# Fitting an antibody to the BEN domain of vaccinia OPG067

This site on the BEN domain of vaccinia virus protein OPG067 asks an antibody to handle two kinds of chemistry. Its helices expose isoleucine, valine and leucine side chains, while nearby arginine and lysine residues are costly to take out of water without a polar partner.

The target sequence is: EEDTLFIKQMVEQCVTSQELVEKVLKILFRDLFKSGEYKAYRYDDDVENGFIGLDTLKLNIVHDIVEPCMPVRRPVAKILCKEMVNKYFENPLHII

The starting antibody Fv is: VH: QITLKESGPTLVKPTQTLTLTCTFSGFSSLHLFSLSSWIRQPPGKALEWLASIDWIDKKDYNPSLKSRLTVTKDTSKNQVVLTMTNMDPVDTATYYCARRQYHAFGYWGQGTLVTVSS VL: DIQMTQSPSSLSTSVGDRVTITCRASQDIYKELAWYQQKPGKAPKLLIYDASRLQSGVASRFSGSGSGTDFTFTISSLQPEDVATYFCQQNKIRLYTFGQGTKLEIK

Computed backbone of the complex, before any changes:
Amino acid sequence: EEDTLFIKQMVEQCVTSQELVEKVLKILFRDLFKSGEYKAYRYDDDVENGFIGLDTLKLNIVHDIVEPCMPVRRPVAKILCKEMVNKYFENPLHII
Amino acid sequence: QITLKESGPTLVKPTQTLTLTCTFSGFSSLHLFSLSSWIRQPPGKALEWLASIDWIDKKDYNPSLKSRLTVTKDTSKNQVVLTMTNMDPVDTATYYCARRQYHAFGYWGQGTLVTVSS
Amino acid sequence: DIQMTQSPSSLSTSVGDRVTITCRASQDIYKELAWYQQKPGKAPKLLIYDASRLQSGVASRFSGSGSGTDFTFTISSLQPEDVATYFCQQNKIRLYTFGQGTKLEIK
């Protein structure tokens, strides 16, 4: 509904893949960012460093939104998207 | 409780045009970004991918059938529609709609058997 | 166009046996490979994606391995409810292609 229209508008405005990923993450994981809990989360579980893996259903939606808009194909597209997710969760204030 | 259901005619005469509708429910609005595909299976034979449509309206068609296929979507009705022209008895098959969970097709409709006969 | 070739085309074995099915791609598909189970009159059910990852709700006796062009699907101990046809499918390019299937039966 509203989130869907917003995402469509962002694609039309020629945003970079990084910017698109960041805005989609802010929508899909808004509760984690509002609560500050995002600091404990990364793309994958990482017991050694104390990180909890993000919801895989939501991550699949991120990939489905972003991959058609990327200039690269699999597997590079998947790798880059994962890196963008982790970069944003590591430092969301730096980017927005 | 994500559900996909194919609807349309089950009997079609040769040369006629087949129109199939896939209606999906139980999806949140964000799942509308998933790629949808039409896939058929002749009785006792392998699955054959026909067409796909994604959220930015990018469409792909099986090259051997491209001239006969059109895929469209209506987001407001949660529907994806396949049109296949000039049907022939060899096109008799079960037709499935499916939606991709990014990595693979995780959601399938029950399928509808379409028989092409006089 | 990426062709997927499965082997064997049919297999008859006993409950408790280990089952192995192979799938070969005509070009490098990395790990972009899925395995599906299909019972008569039913739609395919996704079992494995990314060559080796088990779909949620799928029994642990099912597994997959491989990368590149050669892939293996295994049932560690065949159960009566595993009688079905199994298909591989490549997900590297959006011209999706399926293996011809392996029909699994119990003796």
């Amino acid at each position: 509904e509203e989130d869907t229209l917003f995402i469509k508008q962002m694609v039309e405005q020629c945003v970079t893949s990084q910017e698109l990923v960041e805005k989609v993450l802010k929508i899909l994981f808004r509760d984690l960012f509002k609560s500050g809990e995002y600091k404990a989360y990364r793309y994958d579980d990482d017991v050694e460093n104390g990180f909890i893996g993000l919801d895989t259903l939501k991550l699949n939606i991120v990939h489905d939104i972003v991959e058609p808009c990327m200039p690269v194909r699999r597997p590079v597209a998947k790798i880059l998207c994962k890196e963008m997710v982790n970069k944003y969760f590591e430092n969301p204030l730096h980017i927005i | 409780q994500i559900t996909l259901k194919e609807s349309g005619p089950t009997l079609v005469k040769p040369t006629q045009t087949l129109t199939l509708t896939c209606t999906f429910s139980g999806f949140s609005s964000l799942h509308l970004f998933s790629l949808s595909s039409w896939i058929r299976q002749p009785p006792g034979k392998a699955l054959e991918w026909l067409a796909s449509i994604d959220w930015i309206d990018k469409k792909d068609y099986n090259p051997s059938l491209k001239s006969r296929l059109t895929v469209t979507k209506d987001t407001s009705k949660n529907q994806v529609v396949l049109t296949m022209t000039n049907m022939d008895p060899v096109d008799t098959a079960t037709y499935y709609c499916a939606r991709r969970q990014y990595h693979a097709f995780g959601y399938w409709g029950q399928g509808t058997l379409v028989t092409v006969s006089s | 166009d990426i062709q997927m070739t499965q082997s064997p085309s049919s297999l008859s074995t006993s409950v408790g046996d280990r089952v192995t099915i192979t799938c070969r791609a005509s070009q490098d598909i990395y790990k972009e490979l899925a395995w599906y189970q299909q019972k008569p009159g039913k739609a395919p059910k996704l079992l494995i994606y990314d060559a080796s990852r088990l779909q949620s709700g799928v029994a642990s006796r099912f597994s997959g391995s491989g990368s590149g062009t050669d892939f293996t699907f295994t049932i560690s101990s065949l159960q009566p409810e595993d009688v079905a046809t199994y298909f591989c499918q490549q997900n590297k390019i959006r011209l999706y292609t399926f293996g011809q299937g392996t029909k699994l039966e119990i003796k």

Numbering runs sequentially along each chain and follows no antibody convention. Antibody residues are marked heavy or light, and the others belong to the target. All structures and rankings here are computed, so every statement about binding is a prediction with no measurement behind it. Each design is built on and compared with the working design, the highest ranked up to that point.

## Heavy H103G

Heavy His103, in CDR-H3, hydrogen bonds to target Asn60 and Lys78. With glycine here the design ranks higher and becomes the working design. The glycine only grazes Asn60 and Arg74, but neighbouring heavy Tyr102 trades its packing against His63, Asp64 and Glu67 for contact with Thr56 and a backbone hydrogen bond to Asn60. Removing the side chain probably lets the loop settle more comfortably.

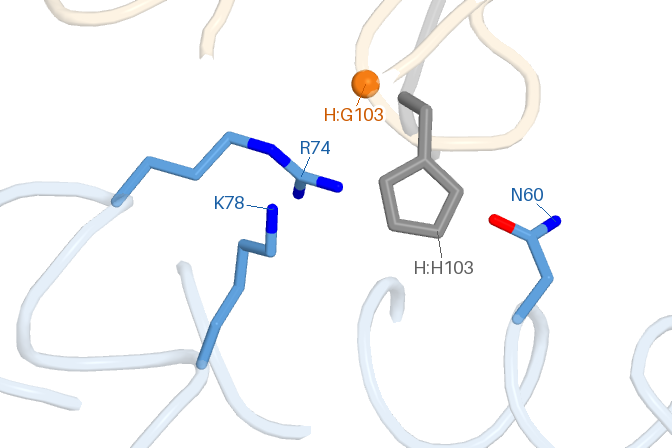
Heavy H103G near Asn60, Arg74 and Lys78, with the old residue gray, the new one orange and target residues blue. Here and below, any dashes link polar atoms that lie close in one sampled model; only those that persist from model to model count as bonds in the text.

## Light N91D

Light Asn91, in CDR-L3, now just brushes target Arg74. Its acidic counterpart ranks lower and is dropped. The aspartate does form a salt bridge with Arg74, but heavy Tyr102 shifts its contacts and heavy Ser29 loses hydrogen bonds to Glu1 and Thr4. The ion pair may come at the expense of fit elsewhere.

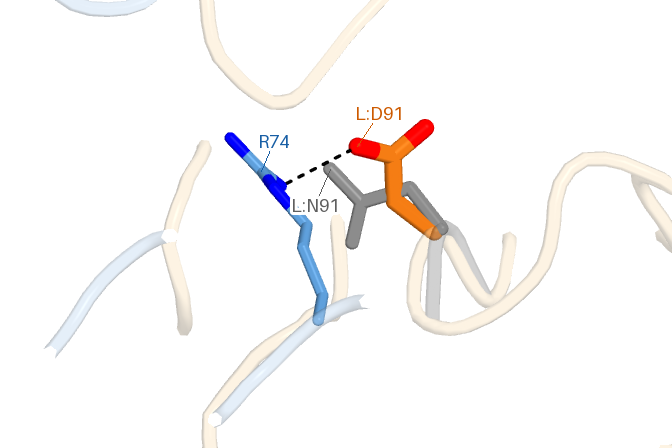
Light N91D beside target Arg74.

## Light K92E

Light Lys92, next along CDR-L3, rests against target Pro75, close to the like charge of Arg73. Reversing its charge leaves the rank about the same, so lysine stays. Glutamate keeps the proline contact and pairs with Arg73, perhaps too near solvent for the attraction to count for much.

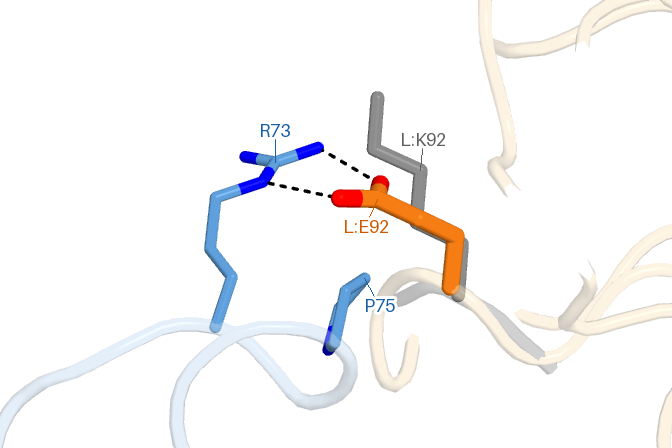
Light K92E with target Arg73 and Pro75.

## Light I93D

Light Ile93, also in CDR-L3, lies against target Arg73. Aspartate ranks slightly higher and joins heavy H103G in the working design. Its backbone hydrogen bonds to Arg73, and light Arg53 gains a salt bridge with Asp44. A polar residue plausibly suits this charged edge, although the aspartate makes no salt bridge of its own here.

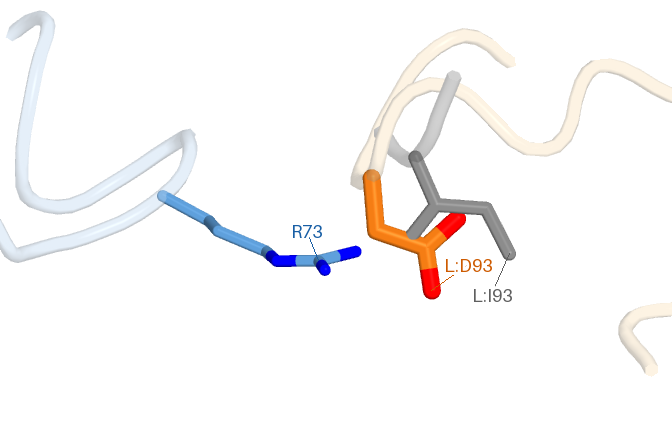
Light I93D beside target Arg73.

## Light K92A

In the updated working design, light Lys92 still leans on target Pro75. Trimming it to alanine makes little difference to the rank, and the mutation is not kept. A hydrogen bond between its backbone and that of Arg74 replaces the proline contact, suggesting that the long side chain is dispensable.

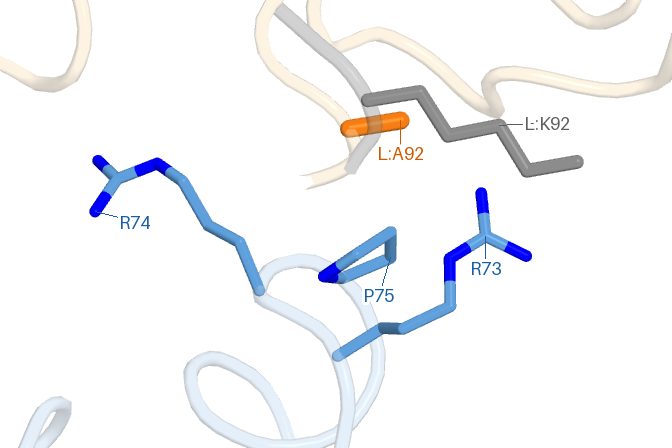
Light K92A with target Arg73, Arg74 and Pro75.

## Heavy W55F

Heavy Trp55, in CDR-H2, sits among target Lys8, Val11 and Ile65 and hydrogen bonds to the backbone at Asp64 and Ile65. The phenylalanine design ranks far lower, so tryptophan stays. No reliable binding arrangement emerges. Phenylalanine is smaller and lacks the indole NH, so lost surface, lost hydrogen bonding or both could be responsible.

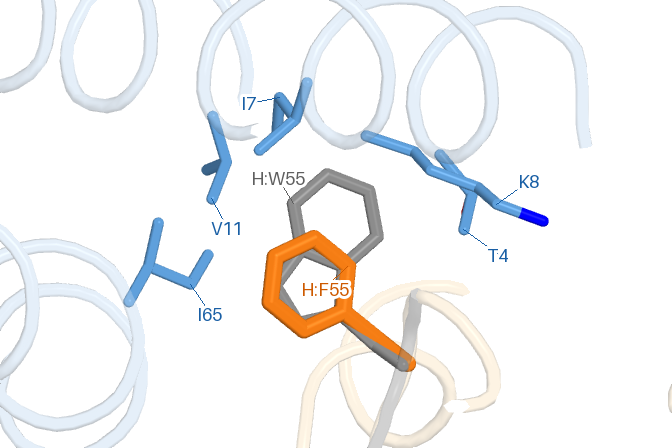
Heavy W55F, with the old binder overlaid on the new pose, near target Thr4, Ile7, Lys8, Val11 and Ile65.

## Light K92D

Aspartate now replaces light Lys92 beside target Pro75. The design ranks about level and is set aside. It retains the proline contact, adding a salt bridge to Arg73 and a main-chain hydrogen bond with Arg74. As with glutamate, the attraction may only repay the cost of shedding water.

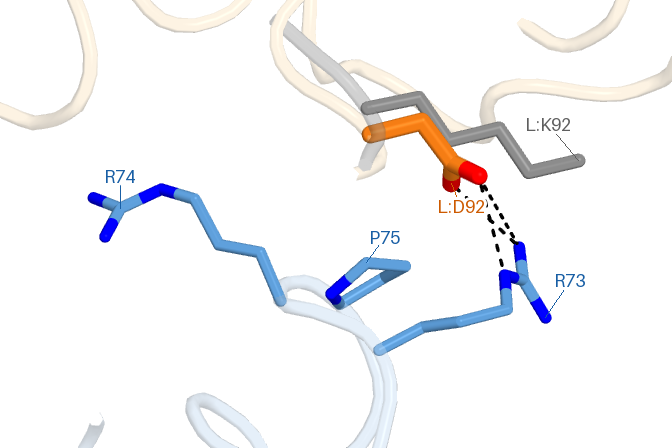
Light K92D with target Arg73, Arg74 and Pro75.

## Light Y30D

Light Tyr30 meets target Pro75 from CDR-L1. Exchanging it for aspartate hardly moves the rank, and tyrosine is retained. The much smaller side chain still reaches Pro75, so this contact does not seem to need an aromatic ring.

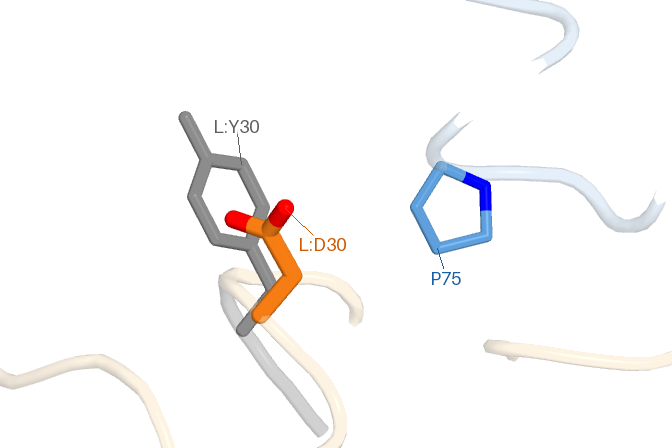
Light Y30D beside target Pro75.

## Heavy I56F

Heavy Ile56, in CDR-H2, covers target Pro68 and Cys69. With phenylalanine the design ranks far lower and is discarded. The antibody can no longer be placed with confidence, so its contacts offer no explanation. One possibility is that a broad, rigid ring cannot fit next to heavy Trp55.

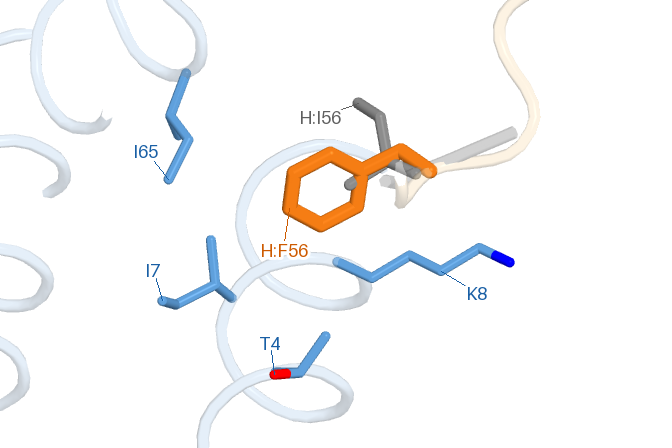
Heavy I56F, with the old binder overlaid on the new pose, near target Thr4, Ile7, Lys8 and Ile65.

## Heavy Y102T

Heavy Tyr102, in CDR-H3, lies across target Thr56 and Asn60, its backbone hydrogen bonded to the latter. Threonine ranks far lower, and tyrosine stays. The new residue still touches Asn60 but loses both Thr56 and the hydrogen bond. A short, branched side chain probably cannot span this stretch of helix.

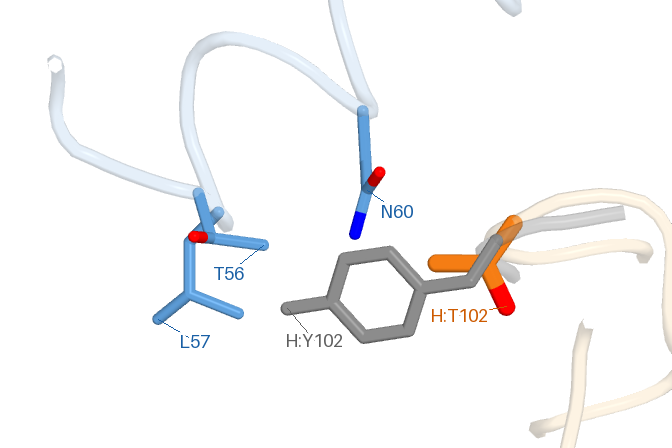
Heavy Y102T with target Thr56, Leu57 and Asn60.

## Light K92S

Serine offers a small polar alternative to light Lys92 at target Pro75. The rank is essentially unchanged, and lysine remains. Serine touches the proline and makes the main-chain bond with Arg74, while light Asp93 pairs with Arg73. The loop appears to have several comparable ways of meeting this surface.

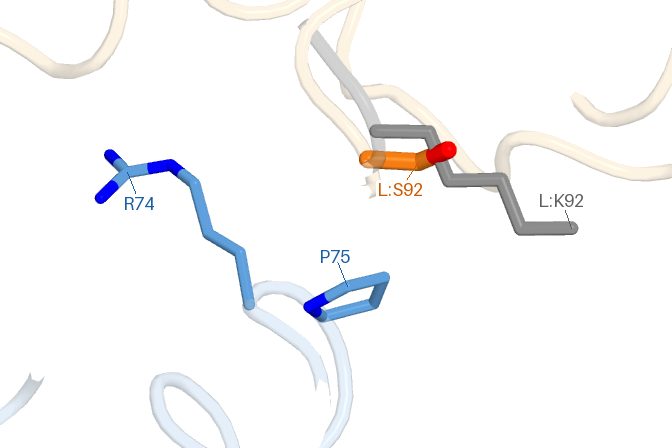
Light K92S with target Arg74 and Pro75.

## Heavy I56M

Methionine takes the place of heavy Ile56 over target Pro68 and Cys69. This design ranks about the same and is not carried forward. Methionine preserves those contacts and extends to Val11. Its flexible chain presumably adapts to a space that phenylalanine cannot use.

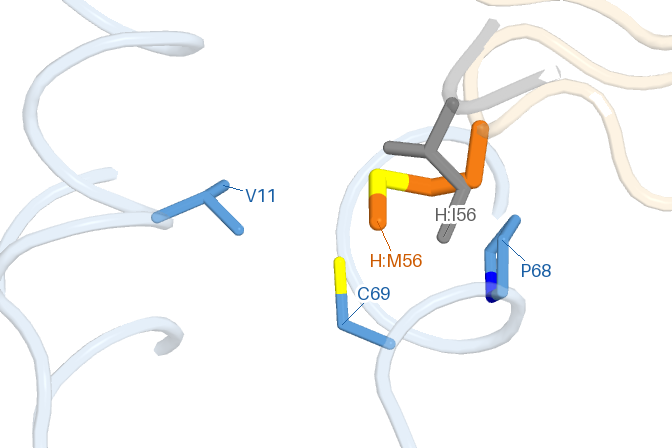
Heavy I56M with target Val11, Pro68 and Cys69.

## Heavy K58M

Heavy Lys58, in CDR-H2, donates a hydrogen bond to the backbone of target Pro68. Methionine leaves the rank much as it was, so lysine is kept. Only a glancing contact with Pro68 survives, which suggests that the hydrogen bond contributes little.

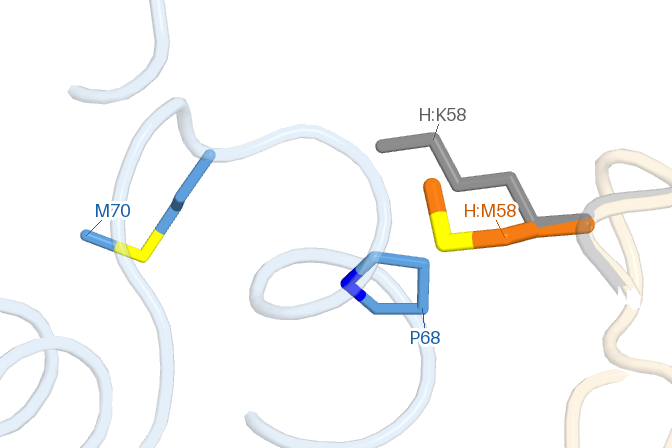
Heavy K58M with target Pro68 and Met70.

## Heavy Y102H

Histidine replaces heavy Tyr102 against target Thr56 and Asn60. The result ranks alongside the working design, which keeps its tyrosine. Histidine contacts Thr56 and Leu57 and preserves the backbone bond to Asn60. Taken with threonine, this suggests that a flat ring matters more than a hydroxyl.

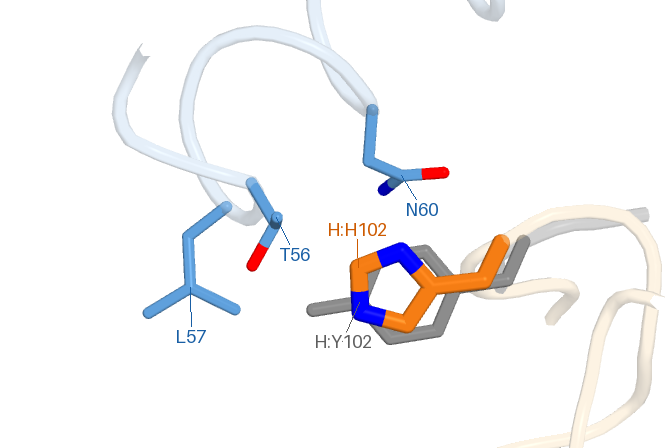
Heavy Y102H with target Thr56, Leu57 and Asn60.

## Light K92R

Arginine preserves the positive charge of light Lys92 next to target Pro75. The rank holds about steady, and the mutation is left out. The new side chain rests on the proline, close to the similarly charged Arg73. With acidic, neutral and basic residues ranking alike, charge here seems unimportant.

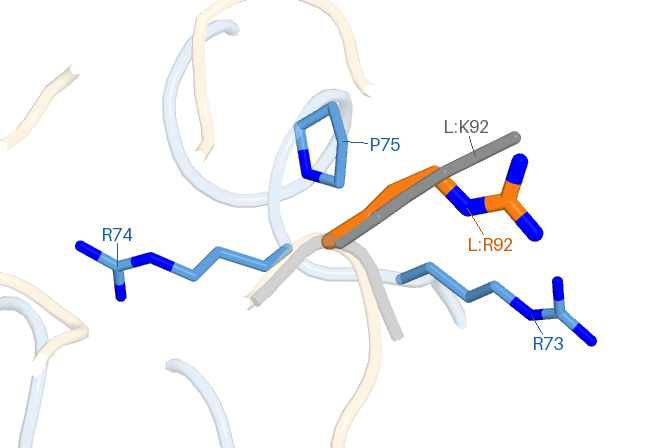
Light K92R with target Arg73, Arg74 and Pro75.

## Heavy D54N

Heavy Asp54, in CDR-H2, touches target Pro68. Asparagine, nearly the same shape but neutral, ranks far lower and is rejected. The modelled complex is too uncertain to interpret, and the original proline contact does not explain so large an effect.

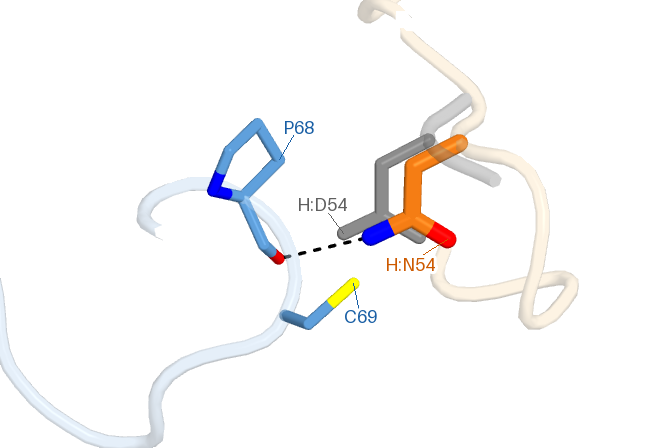
Heavy D54N, with the old binder overlaid on the new pose, near target Pro68 and Cys69.

## Heavy L30V

Heavy Leu30, in CDR-H1, makes hydrophobic contact with target Leu28 and Ile61. Shortening it to valine gives a similar rank, so leucine stays. Valine holds on to Ile61 but no longer reaches Leu28, a contact that appears expendable.

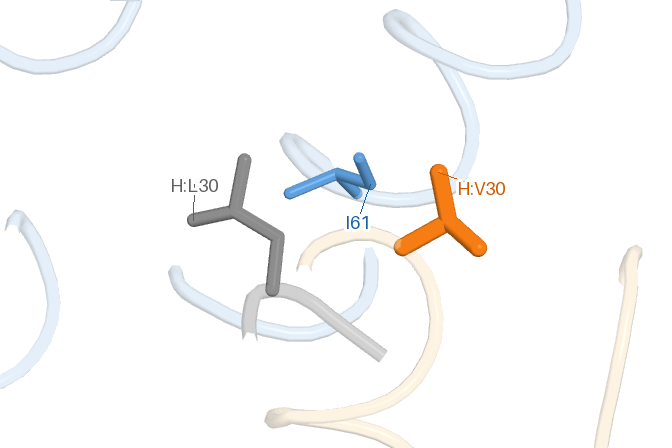
Heavy L30V, with the old binder overlaid on the new pose, near target Ile61.

## Heavy D54S

Serine now replaces heavy Asp54 at target Pro68. The design ranks about the same and is not adopted. Serine maintains the proline contact. Because it too is neutral, lost charge alone cannot account for the asparagine result; an effect of the amide on loop shape is possible but unproven.

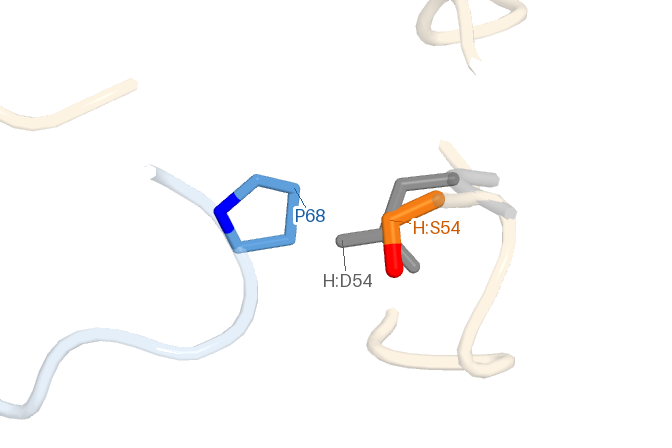
Heavy D54S beside target Pro68.

## Heavy H31Q

Heavy His31, in CDR-H1, has no consistent contact with the target. Glutamine ranks higher and enters the working design. It settles against target Ile61, although heavy Trp55 loses its hydrogen bond to the Asp64 backbone. The more flexible side chain probably helps cover a hydrophobic surface that histidine did not reach.

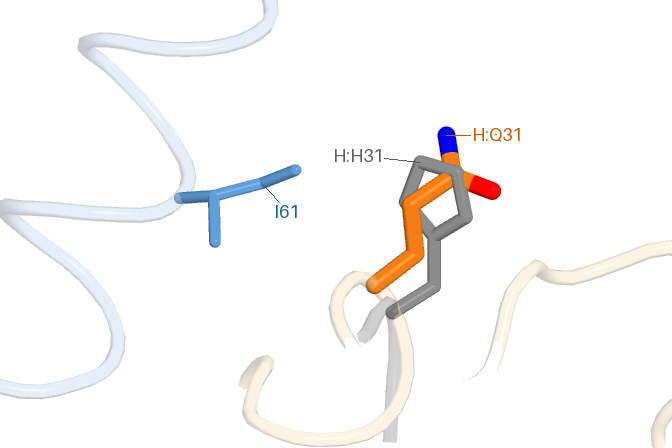
Heavy H31Q beside target Ile61.

## Heavy H31Q/H103G with light I93D

This combination is the best of the series. It ranks far higher than the starting antibody, and its interface is predicted with confidence.

Its sequence is: VH: QITLKESGPTLVKPTQTLTLTCTFSGFSSLQLFSLSSWIRQPPGKALEWLASIDWIDKKDYNPSLKSRLTVTKDTSKNQVVLTMTNMDPVDTATYYCARRQYGAFGYWGQGTLVTVSS VL: DIQMTQSPSSLSTSVGDRVTITCRASQDIYKELAWYQQKPGKAPKLLIYDASRLQSGVASRFSGSGSGTDFTFTISSLQPEDVATYFCQQNKDRLYTFGQGTKLEIK

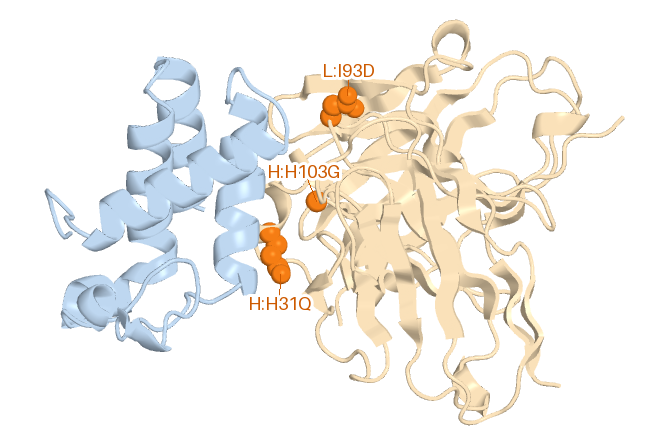
The whole final complex, with the target pale blue, the antibody pale orange and the side chains that differ from the start as orange spheres.

## What the target wants from a binder

The predictions favor close coverage of the hydrophobic helices by the heavy chain. Heavy Trp55 is central, meeting target Ile7, Lys8, Val11, Ile65 and Cys69 while hydrogen bonding to the Ile65 backbone. Beside it, heavy position 56 accepts isoleucine or methionine, and heavy position 54 aspartate or serine. Target Ile61 is well served by leucine or valine at heavy position 30 and glutamine at heavy position 31. Heavy Phe33 covers Thr4, Ile7 and Ile65, though its importance is untested. In CDR-H3, the preference is for tyrosine or histidine at heavy position 102, against Thr56 and Asn60, followed by glycine.

The light chain faces the basic patch. Light Glu32 pairs with target Arg74 and Lys78, and light Asp50 with Lys78; acids suit these positions chemically, but neither is varied here. Aspartate at light position 93 is slightly favored, while light position 92 tolerates every substitution tried.

The predictions argue strongly against phenylalanine at heavy positions 55 and 56, asparagine at heavy 54 and threonine at heavy 102. They also discourage adding an acid merely because an arginine is near: the salt bridges made from light position 92 bring no gain, and aspartate at light position 91 ranks lower despite forming one.